# Variants of a minibinder against a PIN domain-containing protein

The target was a PIN domain-containing protein from Pseudomonadota.

Target sequence: MIALDTNILARFLLNNDAGQARAAAHLLAQKQTFTAPLSVMLELVWVLKVNGCAREEIAKGLRLLFGLSNFKPRQFEALCYALQWFEQGMDFGDALHLAQSTDEERFCTFDKPLGKLAKSLGAMPKVDVLRA

Starting binder sequence: PREELLKVMEGEPTLGEVQEHLNGVFDFLVDLISKDAFKYADYFAAVMNTFAEYSGKADEAKSDEEARAVYTEYKAAMLAVMDSYLEAAAQ

Predicted complex (target, then binder):
């Protein structure tokens, strides 16, 4: 597989330079299989945010990438859970941390808003909010 | 823009020309749809996946006749994506 850096994925999605957007599209349309580490996917969401993309737009961009037959990001199941929770209002970083923890007994945090949202969404594993 | 795509699609490629013809159609659709890729993400993904499939089939062609058959199917597939995109964009 060929690993992609954040800037390739961002140029493909943002299309703020037609030449680079076309070059990225040609790369991603090759027969080869492409992947990205979770850290790249997290950075990508941040890059889209700072470029003015709304939550709905970021989610559509990720679903576009997941719809490419030759793109197989690492830990795809975790990314799918994170995307679902992100679409429902969870911060993407929090969603990804929780999705990477699905096989654990529980997820401990001081973050009360995260705990409340995770419970209301039925997210797994159970989120324990520590009290001081 | 459908009429412009049909102009890009004109011609009967030889085996040596087929990838260039596939690329020309692909570039047209990428330039058109990527201007608002988030709104039209499903159509953009369809363009990407269609090109990958037919570029692979074109690599396997061994004659001008096989190359033209691949290109004929490719044009039909891309016109279907284009028509669906135009219907969505008109709303």
């Amino acid at each position: 597989m060929i690993a992609l850096d954040t800037n390739i994925l961002a140029r493909f999605l943002l299309n703020n330079d037609a030449g680079q957007a076309r070059a990225a599209a040609h790369l991603l349309a090759q027969k080869q299989t492409f992947t990205a580490p979770l850290s790249v996917m997290l950075e990508l969401v941040w890059v889209l945010k700072v470029n003015g993309c709304a939550r709905e737009e970021i989610a559509k961009g990720l679903r576009l990438l997941f719809g490419l037959s030759n793109f197989k990001p690492r830990q795809f199941e975790a990314l799918c859970y994170a995307l679902q929770w992100f679409e429902q209002g969870m911060d993407f970083g929090d969603a990804l941390h929780l999705a990477q923890s699905t096989d654990e007994e529980r997820f401990c945090t001081f973050d009360k808003p995260l705990g409340k949202l995770a419970k209301s969404l039925g997210a797994m594993p159970k989120v324990d909010v520590l009290r001081a | 823009p459908r009429e412009e795509l049909l102009k890009v699609m004109e011609g009967e490629p030889t085996l040596g020309e087929v990838q260039e013809h596939l690329n020309g159609v692909f570039d047209f659709l990428v330039d058109l749809i990527s201007k608002d890729a988030f709104k039209y993400a499903d159509y953009f993904a369809a363009v990407m996946n269609t090109f990958a499939e037919y570029s692979g089939k074109a690599d396997e062609a061994k004659s001008d006749e096989e190359a033209r058959a691949v290109y004929t199917e490719y044009k039909a597939a891309m016109l279907a994506v284009m028509d669906s995109y135009l219907e969505a964009a008109a709303q």

All structures and binding effects described here were predicted by computation, and none was measured in the laboratory.

## A41->S/F51->W

The double mutant A41->S/F51->W was predicted to bind much worse than the starting sequence. Both positions lay in binder helix 3, where A41 rested against target L64 and F51 against target A29. The mutant could not be placed reliably on the target. Serine may have put an unsatisfied hydroxyl beside a leucine, or tryptophan may have been too bulky, but the two effects were not separated.

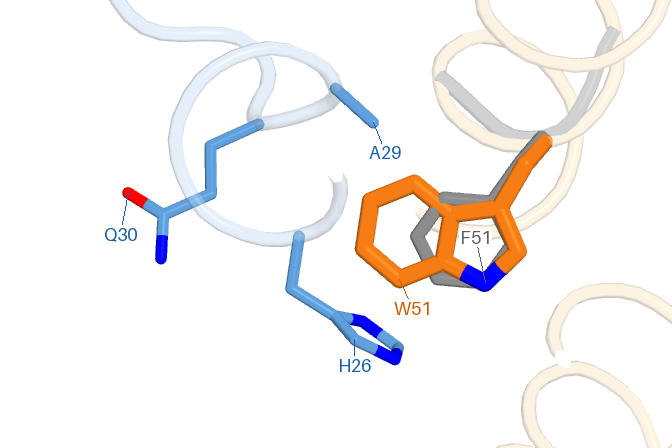
F51->W near target H26, A29 and Q30, with the old side chain in gray, the new one in orange and target residues in blue. Dashes in these pictures mark polar contacts in a single prediction; some don't hold up in repeat predictions, and the text doesn't count them.

## F38->S/F51->W

The calculation strongly disfavored F38->S/F51->W. F38, in the binder loop between helices 2 and 3, had contacted target L13, C53, E57 and G61. No dependable binding mode emerged for the mutant. A small, polar serine would probably have left that patch uncovered, although the tryptophan shared with the previous mutant could also have been responsible.

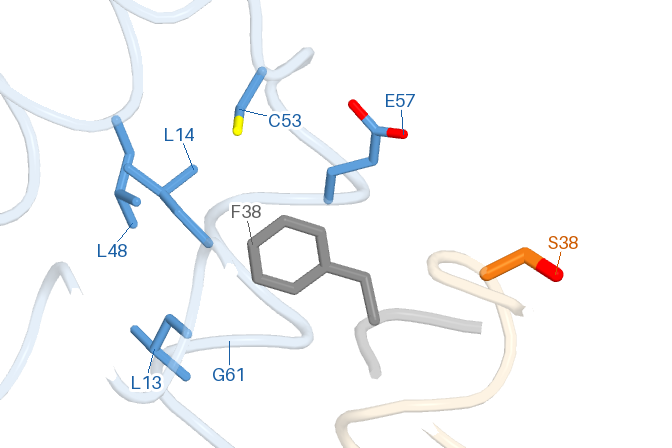
F38->S laid onto the starting design's pose, beside target L13, C53, E57 and G61.

## K35->Q

K35->Q was predicted to be neutral, and the parent sequence was kept. Lysine and glutamine at this binder loop position each only grazed target N15, suggesting that the positive charge contributed little.

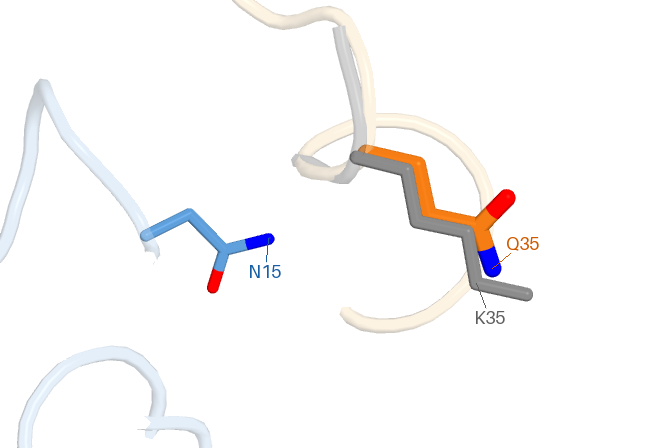
K35->Q beside target N15.

## Y85->F

Predicted binding was essentially unchanged by Y85->F, which was not retained. Neither ring made a lasting contact with the target from this site in binder helix 4, so removing the hydroxyl took nothing from the interface.

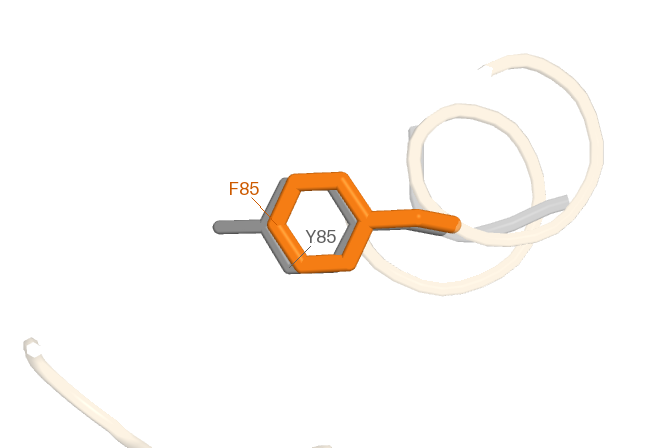
Y85->F, with no target residue near enough to be drawn.

## F38->Y/N49->I

With F38->Y/N49->I, the modelled interface deteriorated sharply. In the parent sequence, N49 of helix 3 hydrogen-bonded to the backbone of target G67 and S69 and made a further hydrogen bond to S69. An isoleucine side chain cannot form these bonds, while tyrosine added a hydroxyl to a ring that had lain against target L13 and G61. Either could have been costly, and the mutant's position was too uncertain to show which.

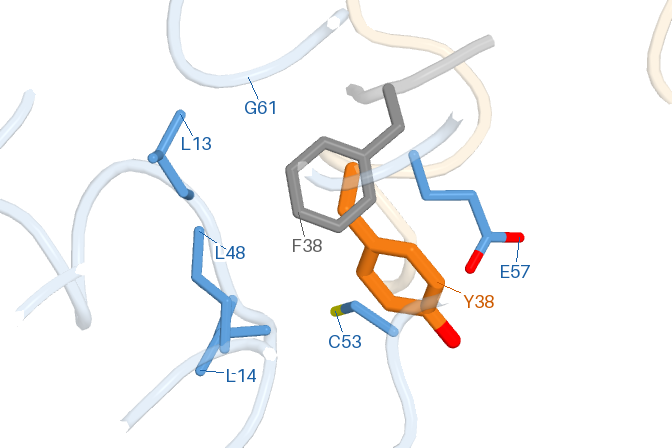
F38->Y among target L13, C53, E57 and G61.

## F38->I

F38->I was predicted to improve binding, and this mutant became the parent sequence. Isoleucine kept the contacts with target L13, E57 and G61 but no longer reached C53. Two binder neighbours also engaged target K60: K39 through a backbone hydrogen bond and A41 through packing. A more compact hydrophobic side chain plausibly let the loop settle against the target helix while still covering most of the patch.

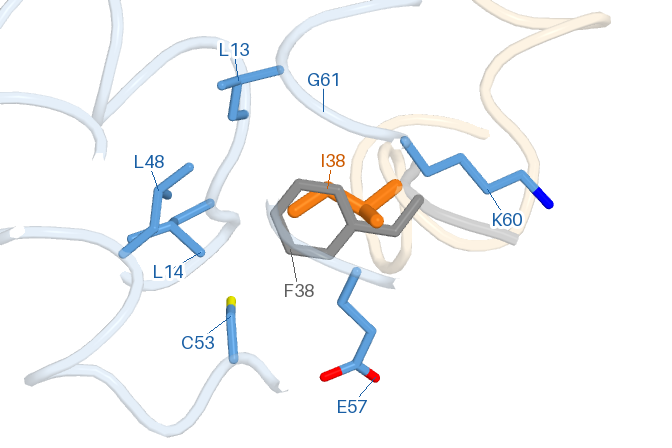
F38->I among target L13, C53, E57, K60 and G61.

## F51->L

The calculation was indifferent to F51->L, and F51 stayed. Leucine preserved the contact from binder helix 3 to target A29, so an aromatic ring appeared unnecessary there. Binder I38 lost its contact with target L13 at no evident cost.

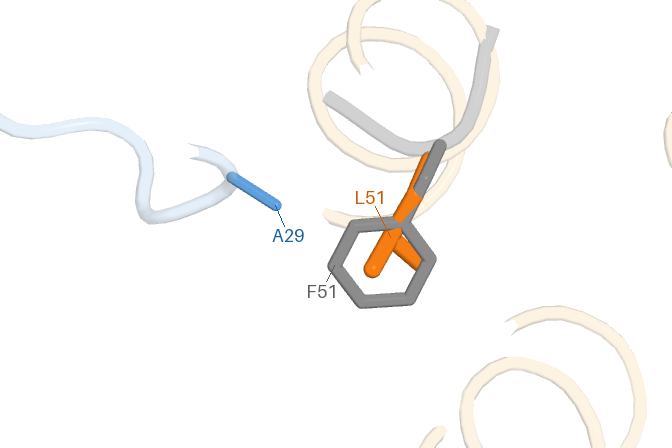
F51->L beside target A29.

## D31->W/I38->H

D31->W/I38->H was predicted to be highly deleterious. D31, in binder helix 2, had formed a salt bridge with target R22, which an uncharged tryptophan could not replace. Histidine brought a polar ring to the loop site where isoleucine had met target L13 and G61. The mutant gave no trustworthy complex, so both explanations remained inferences.

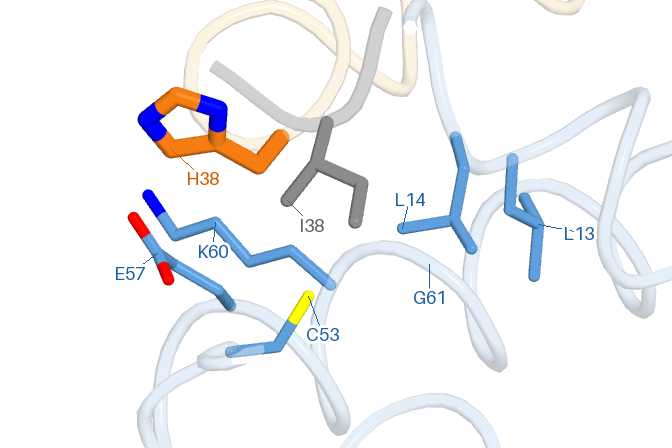
I38->H among target L13, E57, K60 and G61.

## A37->I

A37->I was predicted to impair binding severely. In the binder loop, A37 had made only glancing contact with target F12, L13 and L64. Isoleucine gained no firm packing, merely brushing target F12, N15, A21 and L64, and the adjacent binder I38 lost contact with target L13 and G61. The larger, branched side chain probably displaced the loop. A residue with few contacts may still need to be small for its neighbour to fit.

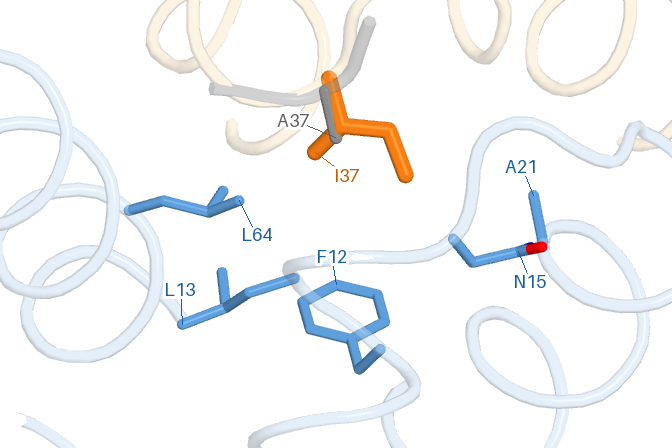
A37->I near target F12, L13, N15, A21 and L64.

## F26->M/F44->H

The F26->M/F44->H mutant was strongly disfavored by the calculation. F26 in binder helix 2 had spanned target A25, H26 and A29, whereas methionine reached only A29. In helix 3, H44 still contacted target F12 and L64, but placed polar nitrogens against these hydrophobic side chains. Binder I38 also lost target G61, and binder A41 lost target K60. Reduced packing and the cost of burying histidine were both plausible causes, and neither mutation was tested alone.

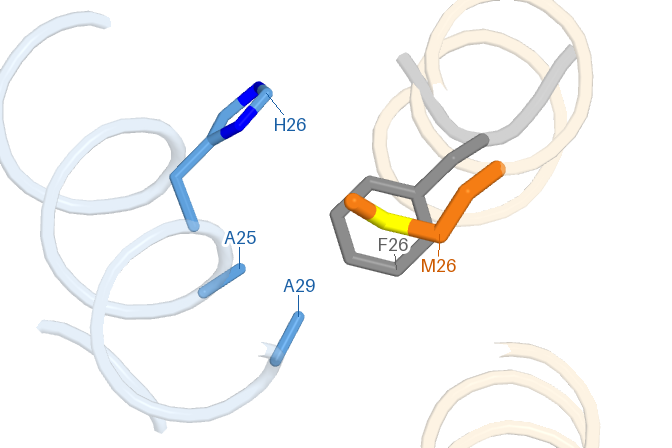
F26->M beside target A25, H26 and A29.

## K39->Y

The modelled interface deteriorated greatly with K39->Y. Tyrosine packed against target E57 and hydrogen-bonded to it, but the backbone hydrogen bond from this loop position to target K60 disappeared. So did the contacts of binder I38 with target L13 and G61, and of binder A41 with K60. The new interaction seemed to draw the loop out of a more valuable arrangement.

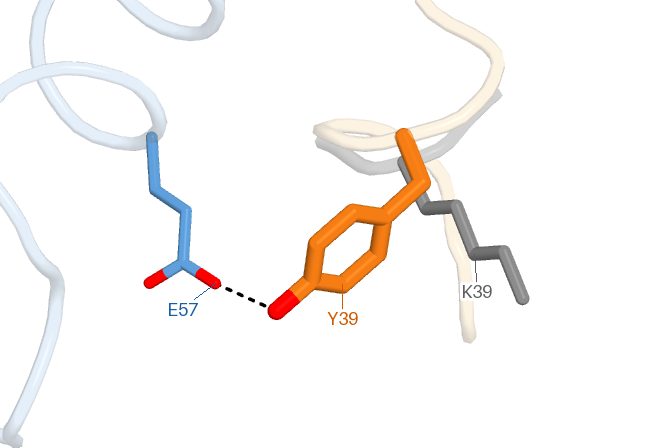
K39->Y beside target E57.

## M48->K/N49->D

M48->K/N49->D was predicted to bind far worse than the parent sequence. M48 had extended from binder helix 3 into a hydrophobic patch formed by target F12, A25, L28, A29 and L68, where a lysine charge would probably be expensive to bury. At binder position 49, aspartate lacked the amide donor available to asparagine for bonding to the target loop at G67 and S69. With no reliable structure of the bound mutant, the loss could not be assigned to either mutation.

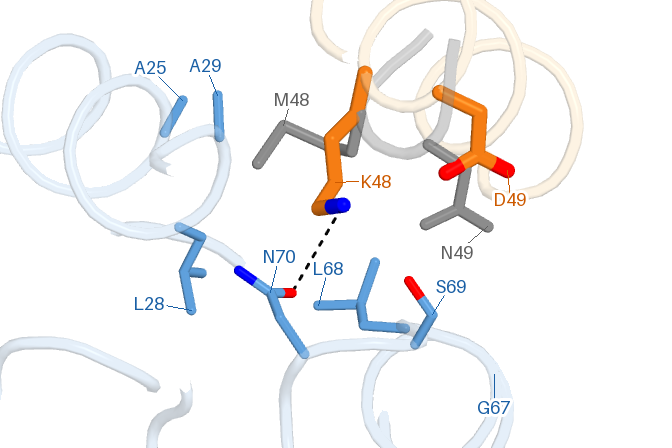
M48->K/N49->D near target A25, L28, A29, G67, L68 and S69.

## M48->V

M48->V was favored by the calculation and joined I38 in the parent sequence. Valine retained contact with target F12, A29 and L68 while giving up A25 and L28. New packing appeared between binder I38 and target K60, binder N49 and target S69, and binder A52 and target A29. The shorter side chain may have let helix 3 sit more closely while keeping the patch nonpolar. Valine also has less flexibility to lose on binding than methionine.

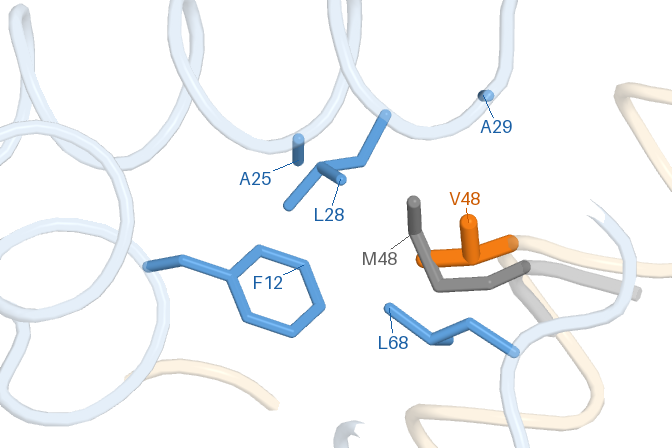
M48->V among target F12, A25, L28, A29 and L68.

## S34->G/F51->Q

S34->G/F51->Q was predicted to be beneficial, and both mutations were carried forward. At the end of binder helix 2, glycine kept the backbone hydrogen bond to target N15 but lost serine's other hydrogen bond and its packing there. Q51 contacted target A29 as phenylalanine had. Elsewhere, binder N23 gained contact with target H26 and binder V48 with target L28, while binder F44 lost target L64.

Glycine may have eased the turn into the loop, or glutamine may have suited a partly exposed site. The contacts did not clearly explain the gain, which could be credited only to the pair.

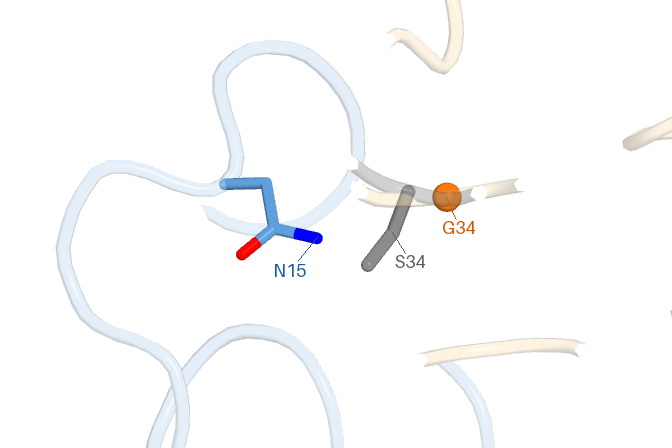
S34->G beside target N15.

## G16->E/Q51->K

G16->E/Q51->K made no appreciable difference to predicted binding and was not adopted. Position 16 in binder helix 2 had no persistent target contact with either residue. K51 maintained the contact with target A29, probably through its aliphatic stem, in keeping with the earlier tolerance of leucine.

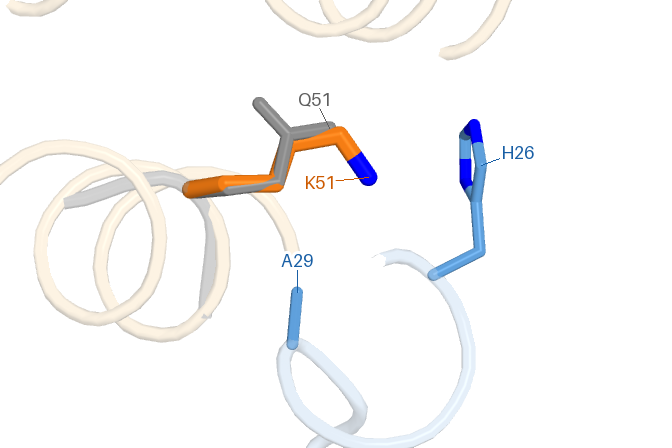
Q51->K near target H26 and A29.

## A52->K

A52->K was predicted to be neutral, so alanine remained. A52 in binder helix 3 had touched only target A29. Lysine also reached target Q30, K31 and N70 and hydrogen-bonded to S69, while binder N49 lost its packing against S69. That loss, or the cost of ordering a long side chain, may have offset the added contacts.

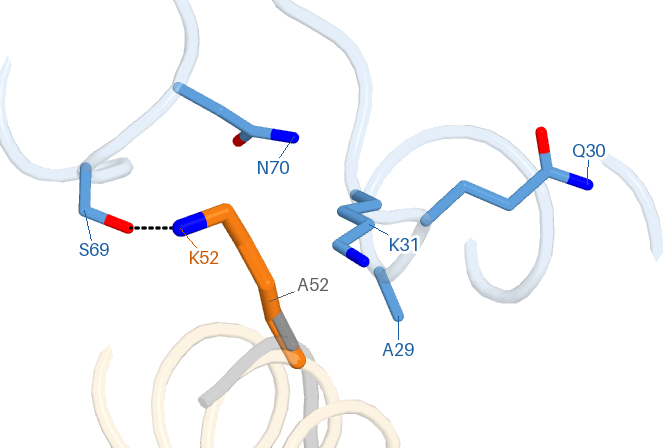
A52->K among target A29, Q30, K31, S69 and N70.

## K35->R

The calculation neither favored nor disfavored K35->R, and the parent sequence stood. Like lysine and glutamine at this loop position, arginine made only marginal contact with target N15.

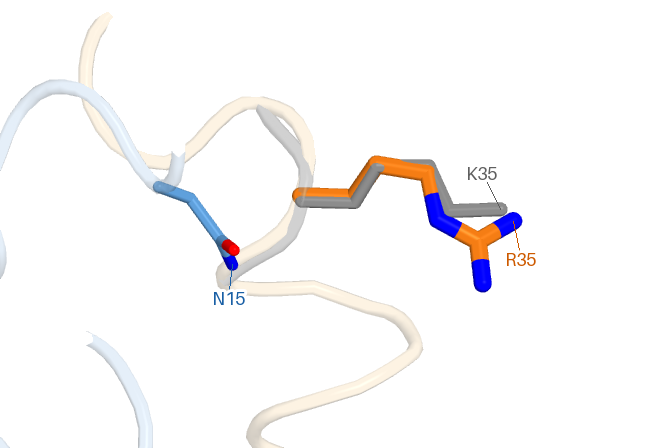
K35->R beside target N15.

## D27->E

The D27->E mutant was predicted to bind about as well as the parent sequence and was not kept. From binder helix 2, both acids formed a salt bridge with target R22 and a hydrogen bond to target H26. Packing shifted from R22 to H26, suggesting that the site could absorb an extra methylene while the polar interactions persisted.

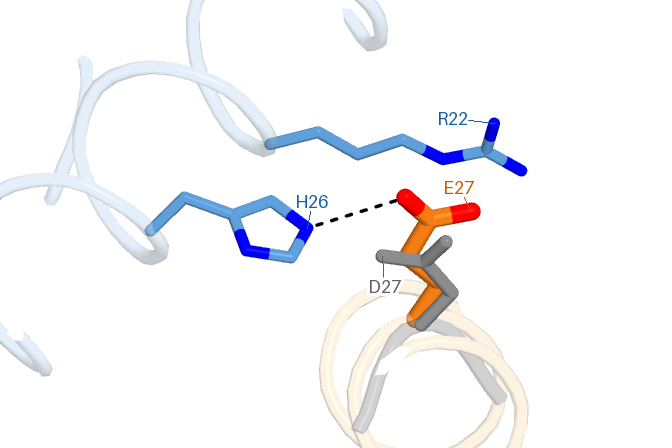
D27->E beside target R22 and H26.

## F26->M/I38->K

F26->M/I38->K was predicted to impair binding greatly. This time methionine retained the contacts with target A25, H26 and A29. K38 lay against target C53 and E57, abandoning L13, K60 and G61. Binder K39 and A41 lost their interactions with target K60, and binder D27 lost its salt bridge to target R22. New contacts from binder V30 to target R22 and binder F44 to target L64 did not compensate.

The pattern suggested that a charge at position 38 unseated the loop. However, both mutants carrying M26 were strongly disfavored, so a contribution from methionine could not be excluded.

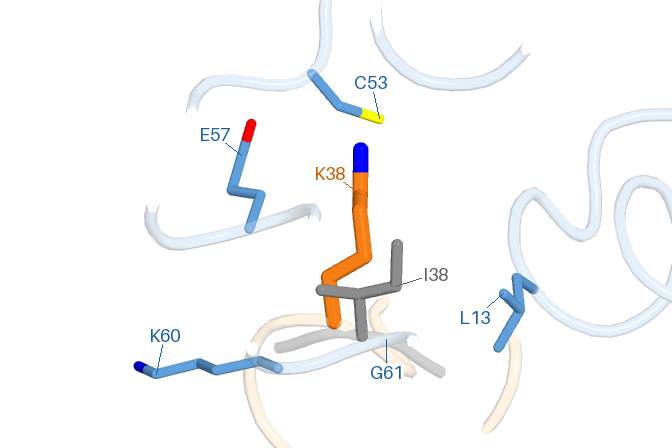
I38->K among target L13, C53, E57, K60 and G61.

## S34->G/F38->I/M48->V/F51->Q

The best design overall carried S34->G/F38->I/M48->V/F51->Q. It was predicted to bind far better than the starting sequence, and its interface was modelled with confidence.

Final binder sequence: PREELLKVMEGEPTLGEVQEHLNGVFDFLVDLIGKDAIKYADYFAAVVNTQAEYSGKADEAKSDEEARAVYTEYKAAMLAVMDSYLEAAAQ

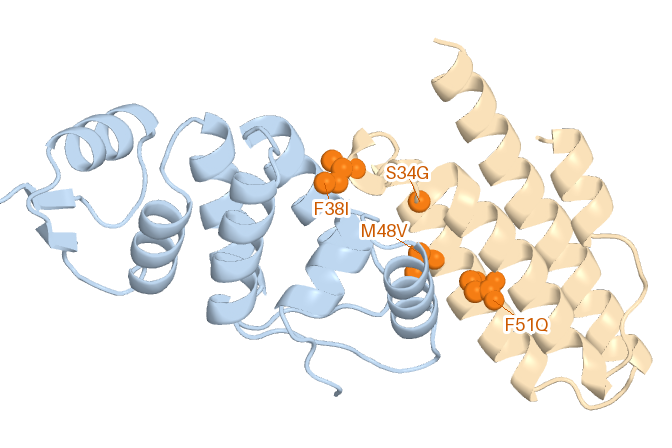
The final complex, with the target in pale blue, the binder in pale orange and the side chains that differ from the start as orange spheres.

## What the predictions favored against this target

The predictions favored compact hydrophobic side chains at two binder positions: isoleucine at 38, against target L13, E57, K60 and G61, and valine at 48, against target F12, L28, A29 and L68. Each improved predicted binding as a single mutation from a larger residue. Binder F26, V30, A41, F44 and A45 supplied further nonpolar packing.

Polar contacts surrounded this core. Binder D27 and D31 paired with target R22, with glutamate serving equally at 27, and binder E60 paired with target K31. The binder's N49 hydrogen-bonded to the target loop at G67 and S69, while its G34 and K39 made backbone hydrogen bonds to target N15 and K60, respectively. Binder positions 16, 35, 52 and 85 tolerated the substitutions tried, and 51 accommodated phenylalanine, leucine, glutamine or lysine.

The clearest mutations to avoid were A37->I and K39->Y, each of which disturbed the packing of binder I38 and was strongly disfavored alone. The predictions also argued against polar or charged replacements at binder positions 38, 41, 44 and 48, against replacing F26, D31 or N49, and against tryptophan at 51, although that evidence came only from double mutants. Overall, they favored side chains that appeared to let the loop and helix 3 seat together, and extra contacts at a single position did not by themselves improve predicted binding.